Designing a nanobody against a Spo0A C-terminal domain

The target was the sporulation initiation factor Spo0A C-terminal domain-containing protein from Lachnospiraceae.

Target sequence: MDEIHKLLWRIGLRPNYVGYHYLAYAIKLVTEDETYLFNVTKRLYPEIASHSGTKVKNVERAIRSLITNYWDQFGGSYLSHLFGCPIVTKPYTREFIAILANILKLNTYV

Starting nanobody, numbered sequentially along the chain: QVQLQESGGGLVQAGGSLRLSCAASGYTDSLQLMGWYRQAPGKEREFVAAIFKSGVTFYADSVKGRFTISRDNAKNTVYLQMNSLKPEDTAVYYCAAVTSRDLDYSYWGQGTQVTVSS

Predicted structure:
């Protein structure tokens, strides 16, 4: 979790948004089991919602809104640098989570 | 409805190469993410590689640098080029796909056996 928060702060995300903590937990789950990327509505979001004491639709909407705000403010150039591949259009939620989980694994691998 | 058909598996010597293909048919216009998983006997299914419609790729650490995933969107086909194969790569390889239209509905192929002998 500490490395996830460091990454989010590094790319300009801050914990004052509700979607921040949902996103942080999503990255944790996907880092542990990438199959969550193939089951976001039936597994990923419900697990985040249960952990956070909220509804699944709140999780989805908050993360999506956070991604839109991020993209409008920062675009993709720094994220492309960290990921090592061009990210030229705003990613969908599934793709955004996957990109961050992958960057985290590259930076925290022992 | 989407159907996934894997091909290209087989027996190969360690250090060799194989190329897997997975052709998607049916309502394929919205396939957002396609990828490969593998399962060895007595082990849990393991992520191998995935590619988004945009071309963004992901790899498990165990295959990075040896395997390359690619995608032909016109043919709705994903490929896995497997080089420098090791005995621990022996598994049934499953194609998987997710559509953006269904938001979360995943599809799986029947699998293709890859066996790497020493």
């Amino acid at each position: 979790m500490d490395e996830i928060h460091k990454l989010l702060w590094r790319i300009g995300l801050r914990p004052n948004y509700v979607g921040y903590h949902y996103l942080a937990y999503a990255i944790k789950l996907v880092t542990e089991d990438e199959t969550y990327l193939f089951n976001v509505t039936k597994r990923l979001y419900p697990e985040i919602a249960s952990h956070s004491g909220t509804k699944v639709k709140n999780v989805e909407r908050a993360i999506r809104s956070l991604i839109t705000n991020y993209w409008d403010q920062f675009g993709g150039s720094y994220l492309s640098h960290l990921f090592g591949c061009p990210i030229v259009t705003k990613p969908y939620t599934r793709e955004f989570i996957a990109i961050l989980a992958n960057i985290l694994k590259l930076n925290t691998y022992v | 409805q989407v159907q996934l058909q894997e091909s290209g598996g087989g027996l190969v010597q360690a250090g060799g190469s194989l190329r897997l293909s997975c052709a998607a048919s049916g309502y394929t216009d919205s396939l957002q993410l396609m990828g490969w998983y593998r399962q060895a006997p007595g082990k849990e299914r393991e992520f191998v590689a995935a590619i988004f419609k945009s071309g963004v790729t992901f790899y498990a650490d165990s295959v990075k640098g040896r395997f390359t995933i690619s995608r032909d969107n016109a043919k709705n086909t994903v490929y896995l080029q497997m080089n420098s194969l090791k005995p621990e790569d022996t598994a049934v390889y499953y194609c998987a796909a997710v559509t953006s239209r269904d938001l979360d509905y995943s599809y799986w192929g029947q699998g293709t056996q890859v066996t790497v002998s020493s």

All structures and binding effects described here come from predictions, not measurements.

The first design swapped V to I at position 56 in CDR2 and A to M at position 97 in CDR3. V56 had rested against the target's F83, while A97 only grazed its F38. Computed binding stayed about level, and neither swap was kept. The longer I56 also reached the target's I99, and the binder traded one bond to target R94 for another, with no evident net benefit.

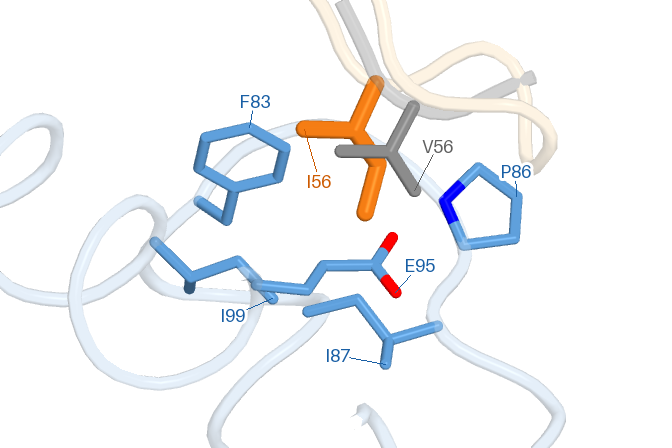
V to I at position 56, with the old side chain gray, the new one orange and target residues, including F83 and I99, blue. The close-ups each come from a single predicted structure, whose polar contacts are dashed; the text goes by what most predictions agree on, which may be fewer bonds.

Next came K to R at position 53 in CDR2 and L to T at position 103 in CDR3. K53 had no lasting contact, and L103 made a backbone hydrogen bond to target R94. The result was a predicted gain, and this became the running best. Neither new residue touched the target consistently, so the contacts left the gain unexplained.

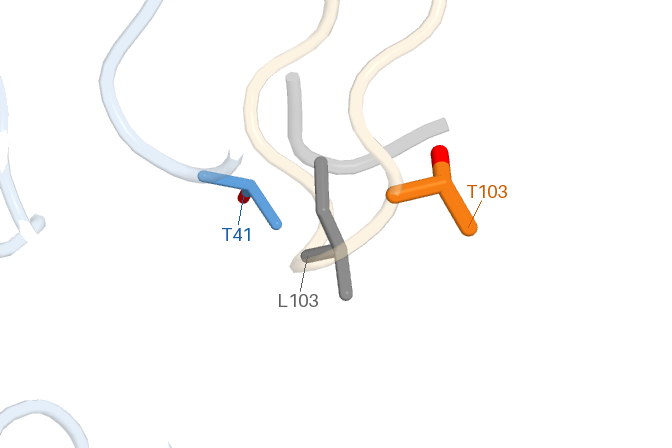
L to T at position 103, near target T41.

The third design swapped L to V at position 33 in CDR1, F to R at 52 and F to L at 58 in CDR2, and S to R at 106 in CDR3. On the target, L33 had touched L37 and F38, F52 lay against L37, R94, E95 and A98, F58 spanned E34, L37, A98, A101 and N102, and S106 brushed F38. Computed binding went down sharply, and no reliable bound arrangement emerged. Removing both aromatic rings from a partly greasy surface may have cost too much.

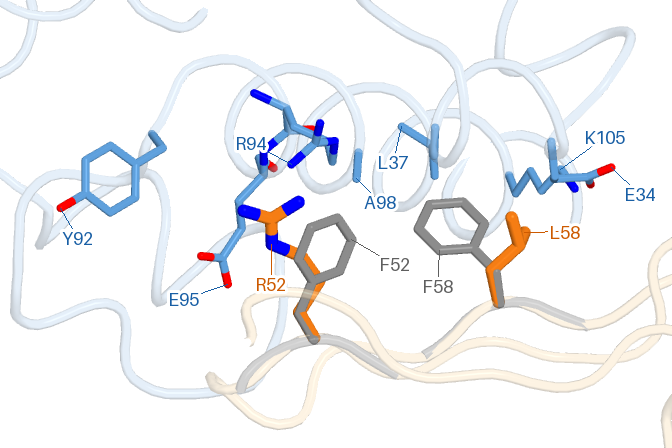
F to L at 58 and F to R at 52, overlaid on the earlier pose, with target E34, L37, R94 and A98.

L to V at position 33 appeared again, with three CDR3 swaps: A to W at 96, S to F at 100 and D to L at 104. Besides L33's contacts, A96 had met target F38, S100 met Y92, and D104 lay along the T41 and K42 loop, hydrogen bonding to its backbone. The set was computed to be strongly unfavorable, leaving the binder's placement uncertain. The bulky rings may have crowded the interface, and leucine's side chain could not hydrogen bond.

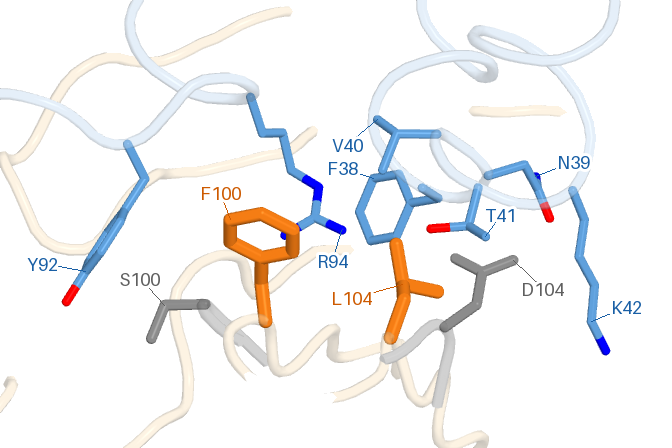
D to L at 104 and S to F at 100, overlaid on the earlier pose, with target T41, K42 and Y92.

Another design combined S to G at position 54, F to D at 58, Y to A at 59 and D to E at 102. S54 had hydrogen bonded to target E95 and F58 covered the patch around L37, while Y59 and D102 skimmed E34 and T41, respectively. A large predicted loss followed, with no dependable model of the complex. One plausible cause was placing an acid beside the target's acidic E34 and nonpolar L37.

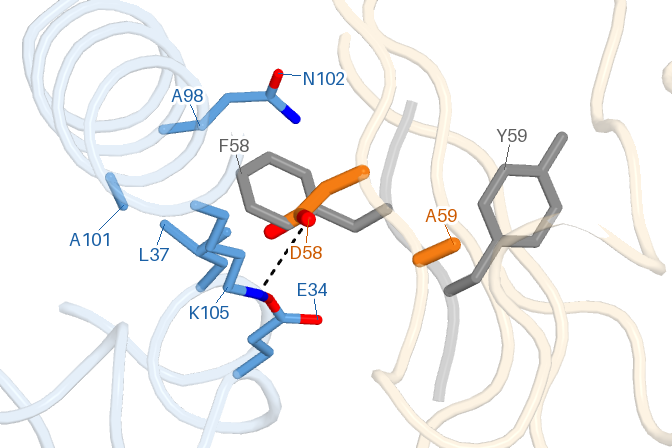
F to D at 58 and Y to A at 59, with target E34, L37 and A98.

Then D to N at position 104 was tried alone, at the residue lying along the target's T41 and K42. Computed binding went down steeply, and the binder no longer docked convincingly. Asparagine has nearly aspartate's shape but lacks its charge, which suggested that this loop, with its backbone NH groups and lysine, favored a carboxylate.

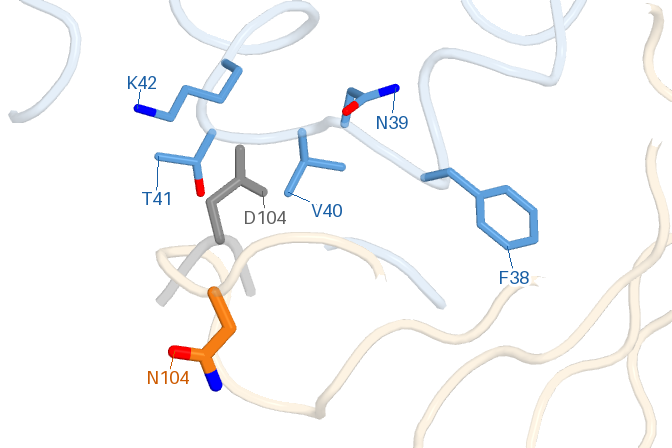
D to N at position 104, beside the target loop from F38 to K42.

A to M at position 97 returned on its own, where the alanine had just reached target F38. Predicted binding was essentially unchanged, so the running best stood. The methionine found no consistent partner, suggesting that its extra length added nothing to the interface.

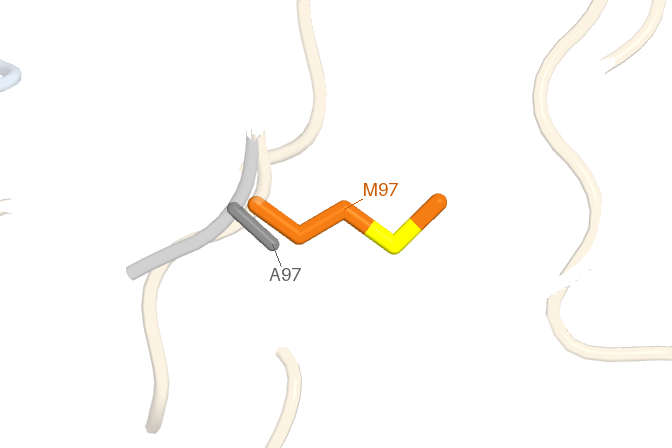
A to M at position 97, with no target residue close enough to draw.

The following design swapped V to L at position 56, S to G at 100, R to E at 101 and S to D at 106. V56 had contacted the target's F83 and I99, S100 its Y92, and S106 the edge of F38, while R101 had no regular partner. Computed binding went up, and all four were carried forward.

L56 now met target F83, A98 and N102. E101 settled against R64 and Y92 and hydrogen bonded to T93, while G100 and D106 made little contact. The binder's D104 gained a salt bridge to target R94, although its framework Y37 lost touch with T35 and F38. An acid probably suited the neighborhood of R64 better than an arginine had, but no swap was isolated.

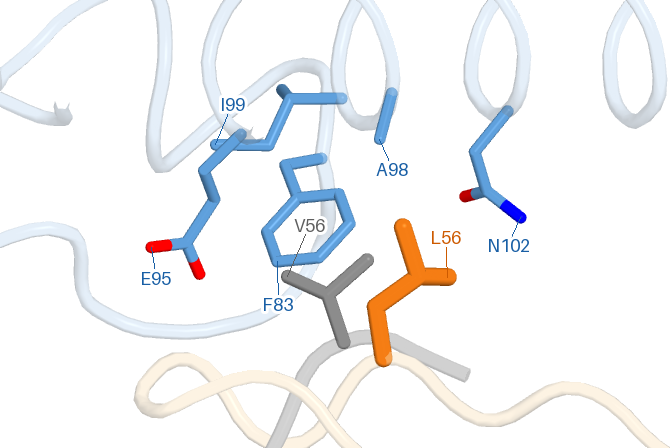
V to L at position 56, with target F83, A98 and N102.

L to K at position 56 was then paired with D to S at 104. L56 had sat by target F83, and D104 had hydrogen bonded to V40 and T41 while pairing with R94. This brought a large predicted loss and no trustworthy binding mode. Removing the charge at 104 again could have been enough, though lysine may also have suited F83 poorly.

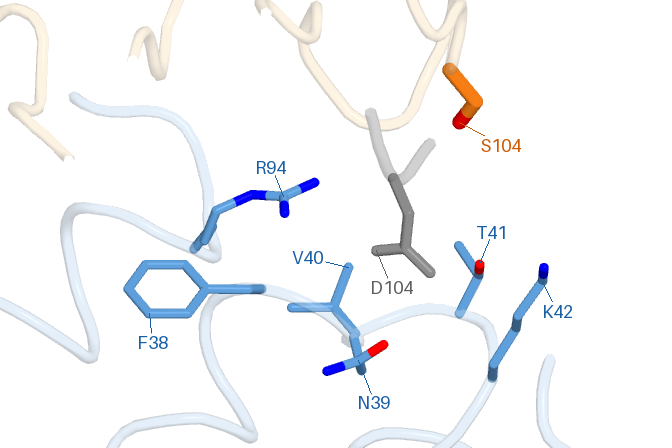
D to S at position 104, overlaid on the earlier pose, with target V40, T41 and R94.

A single swap, E to D at position 101, shortened the acid that touched target R64, Y92 and T93. Computed binding hardly moved, and E101 stayed. Aspartate kept the hydrogen bonds to T93, which may explain the tolerance, although it lost contact with R64 and sat near the like-charged E60.

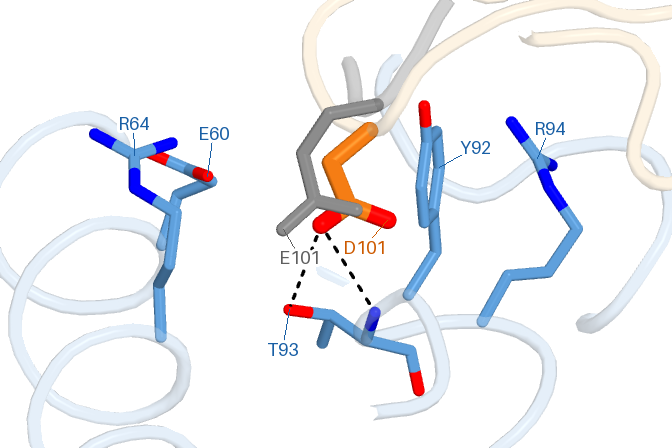
E to D at position 101, with target E60, R64 and T93.

F to V at position 52 replaced the ring lying across target R94, E95 and A98. It was computed to be unfavorable. Valine reached only E95, so it was probably too small to cover this stretch of helix.

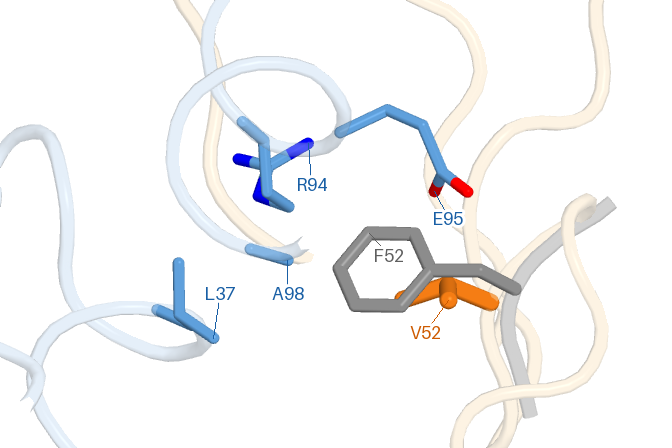
F to V at position 52, with target R94, E95 and A98.

Three neighbors changed next: E to S at position 101, D to E at 102 and T to S at 103. On the target, E101 had bonded to T93, D102 formed a salt bridge with R64 close to E60, and T103 made a backbone hydrogen bond to R94. Computed binding went down. S103 kept its bond, but S101 made only glancing contacts, and E102 lost the bridge while remaining near E60. Those missing polar links were the likely cost.

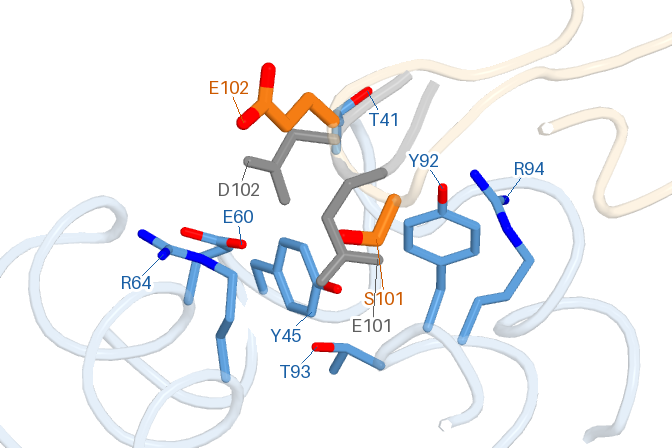
D to E at 102 and E to S at 101, with target E60, R64 and T93.

The next design swapped S to A at position 30, L to I at 33, F to E at 52 and G to R at 100. S30 and G100 had lightly touched target Y92, L33 met F38, and F52 covered R94, E95 and A98. The predicted loss was large, and the complex could not be modelled with confidence. Glutamate at 52 gave up the ring and risked repelling target E95, though the other swaps may have contributed.

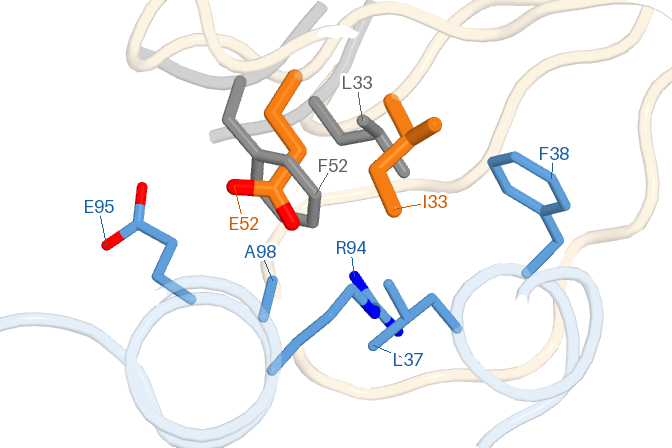
F to E at 52 and L to I at 33, with target F38, R94 and E95.

Y to F at position 105 removed the hydroxyl from a CDR3 ring resting against target F38. This was computed to be favorable and joined the running best. The contact itself persisted, so the benefit may have come from a more nonpolar partner for F38.

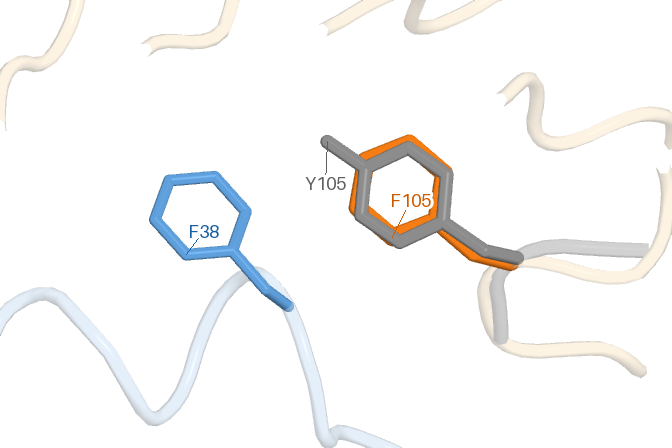
Y to F at position 105, beside target F38.

Then came F to M at position 52, S to F at 54, V to F at 98 and E to F at 101. F52 had covered the target helix from R94 to A98, S54 hydrogen bonded to E95, V98 touched R94, and E101 bonded to R64 and T93. Computed binding went down a long way. M52 and F98 kept their predecessors' partners, and F54 found target I87, P91 and I99. However, F101 retained only Y92, and the binder's F105 left F38. The added nonpolar contacts apparently could not offset those losses.

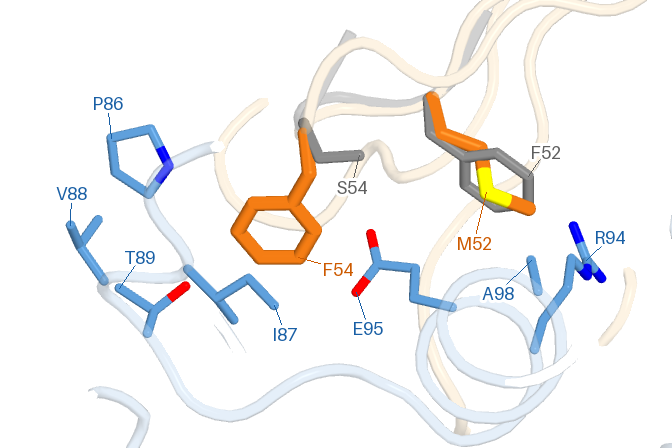
S to F at 54 and F to M at 52, with target I87, R94, E95 and A98.

A further design swapped L to I at position 31, S to V at 54 and F to Y at 58. L31 had no lasting contact, S54 bonded to target E95, and F58 lay against E34, L37 and F38. Together they gave a predicted gain and became the running best. I31 stayed clear of the target, Y58 kept the same partners, and V54 traded its hydrogen bonds for contact with F83. The binder's Q32 also reached R94 and E95, and its F52 reached L37, hinting at a snugger overall fit.

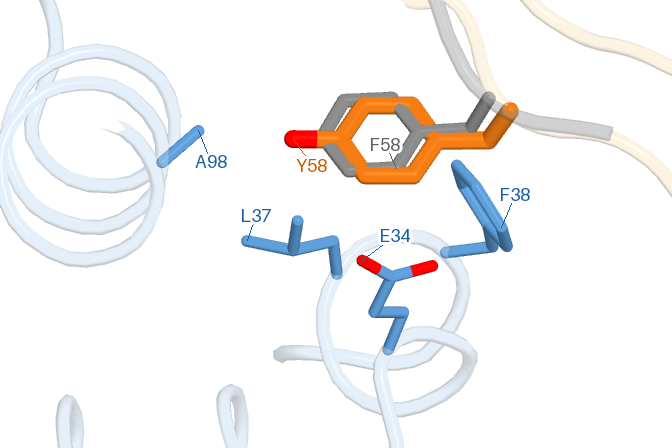
F to Y at position 58, with target E34, L37 and F38.

R to K at position 53 came with L to R at 56 and Y to W at 58. R53 by now touched target Y92 and formed a salt bridge with E95, L56 met F83, A98 and N102, and Y58 covered E34, L37 and F38. The combination was computed to be very unfavorable. K53 lost the bridge, R56 hydrogen bonded to N102 but left A98, and W58 exchanged F38 for A98. The recent contacts of the binder's Q32 and F52 also vanished, suggesting a looser fit.

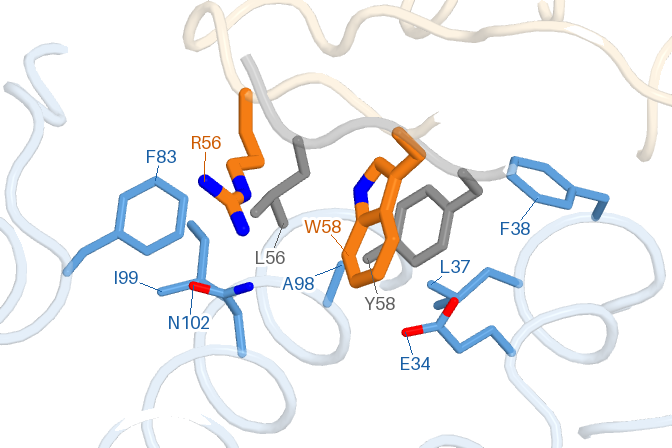
Y to W at 58 and L to R at 56, with target L37, F38, F83 and N102.

Another design swapped A to W at position 50, L to T at 56, G to V at 100 and E to Q at 101. On the target, A50 had touched F38, L56 sat by F83, G100 brushed Y92, and E101 met R64 and T93. Computed binding went down heavily, with no credible docked structure. Tryptophan may have been too big beside F38, and glutamine removed a charge near R64, but the effects could not be separated.

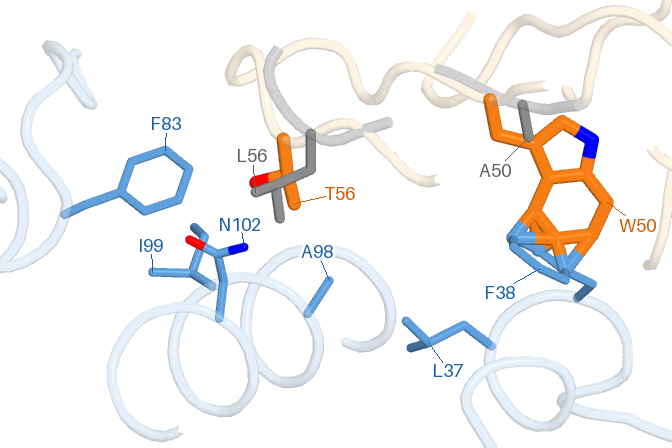
L to T at 56 and A to W at 50, with target F38, F83 and A98.

The best design overall carried I31, R53, V54, L56, Y58, G100, E101, T103, F105 and D106. It showed a large predicted gain over the start, with a confidently modelled interface.

Final sequence: QVQLQESGGGLVQAGGSLRLSCAASGYTDSIQLMGWYRQAPGKEREFVAAIFRVGLTYYADSVKGRFTISRDNAKNTVYLQMNSLKPEDTAVYYCAAVTGEDTDFDYWGQGTQVTVSS

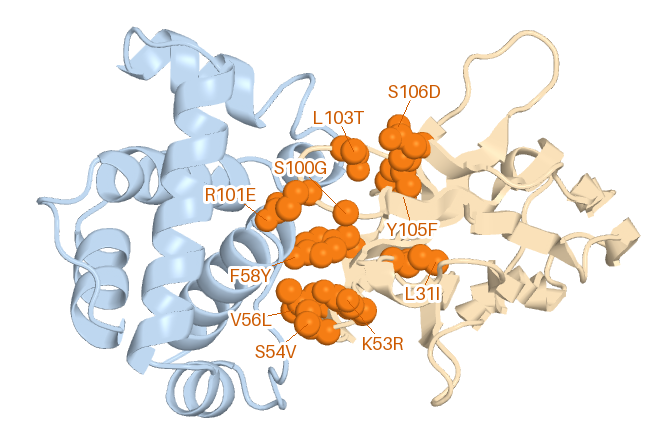
The final complex, with the target pale blue, the binder pale orange and side chains differing from the start as orange spheres.

Against this target, the predictions favored nonpolar cover for the patch around L37, F38 and F83, supplied by the binder's L33, F47, A50, V54, L56, Y58 and F105. They also favored a large side chain, F52, across the target's R94, E95 and A98. Single swaps supported phenylalanine at 52 and 105, while the other nonpolar choices were less certain.

The clearest polar preference was the binder's D104, bonding to the target's V40 and T41 and pairing with R94. Glutamate or aspartate served at 101 beside target T93, while the binder's D102 and R53 paired with target R64 and E95, respectively.

Above all, the predictions argued against neutralizing position 104 or shrinking 52 to valine. More tentatively, since these swaps came in groups, they disfavored charges at 52, 56 or 58, losing the acid at 101, and tryptophan at 50, 58 or 96 around the target's F38.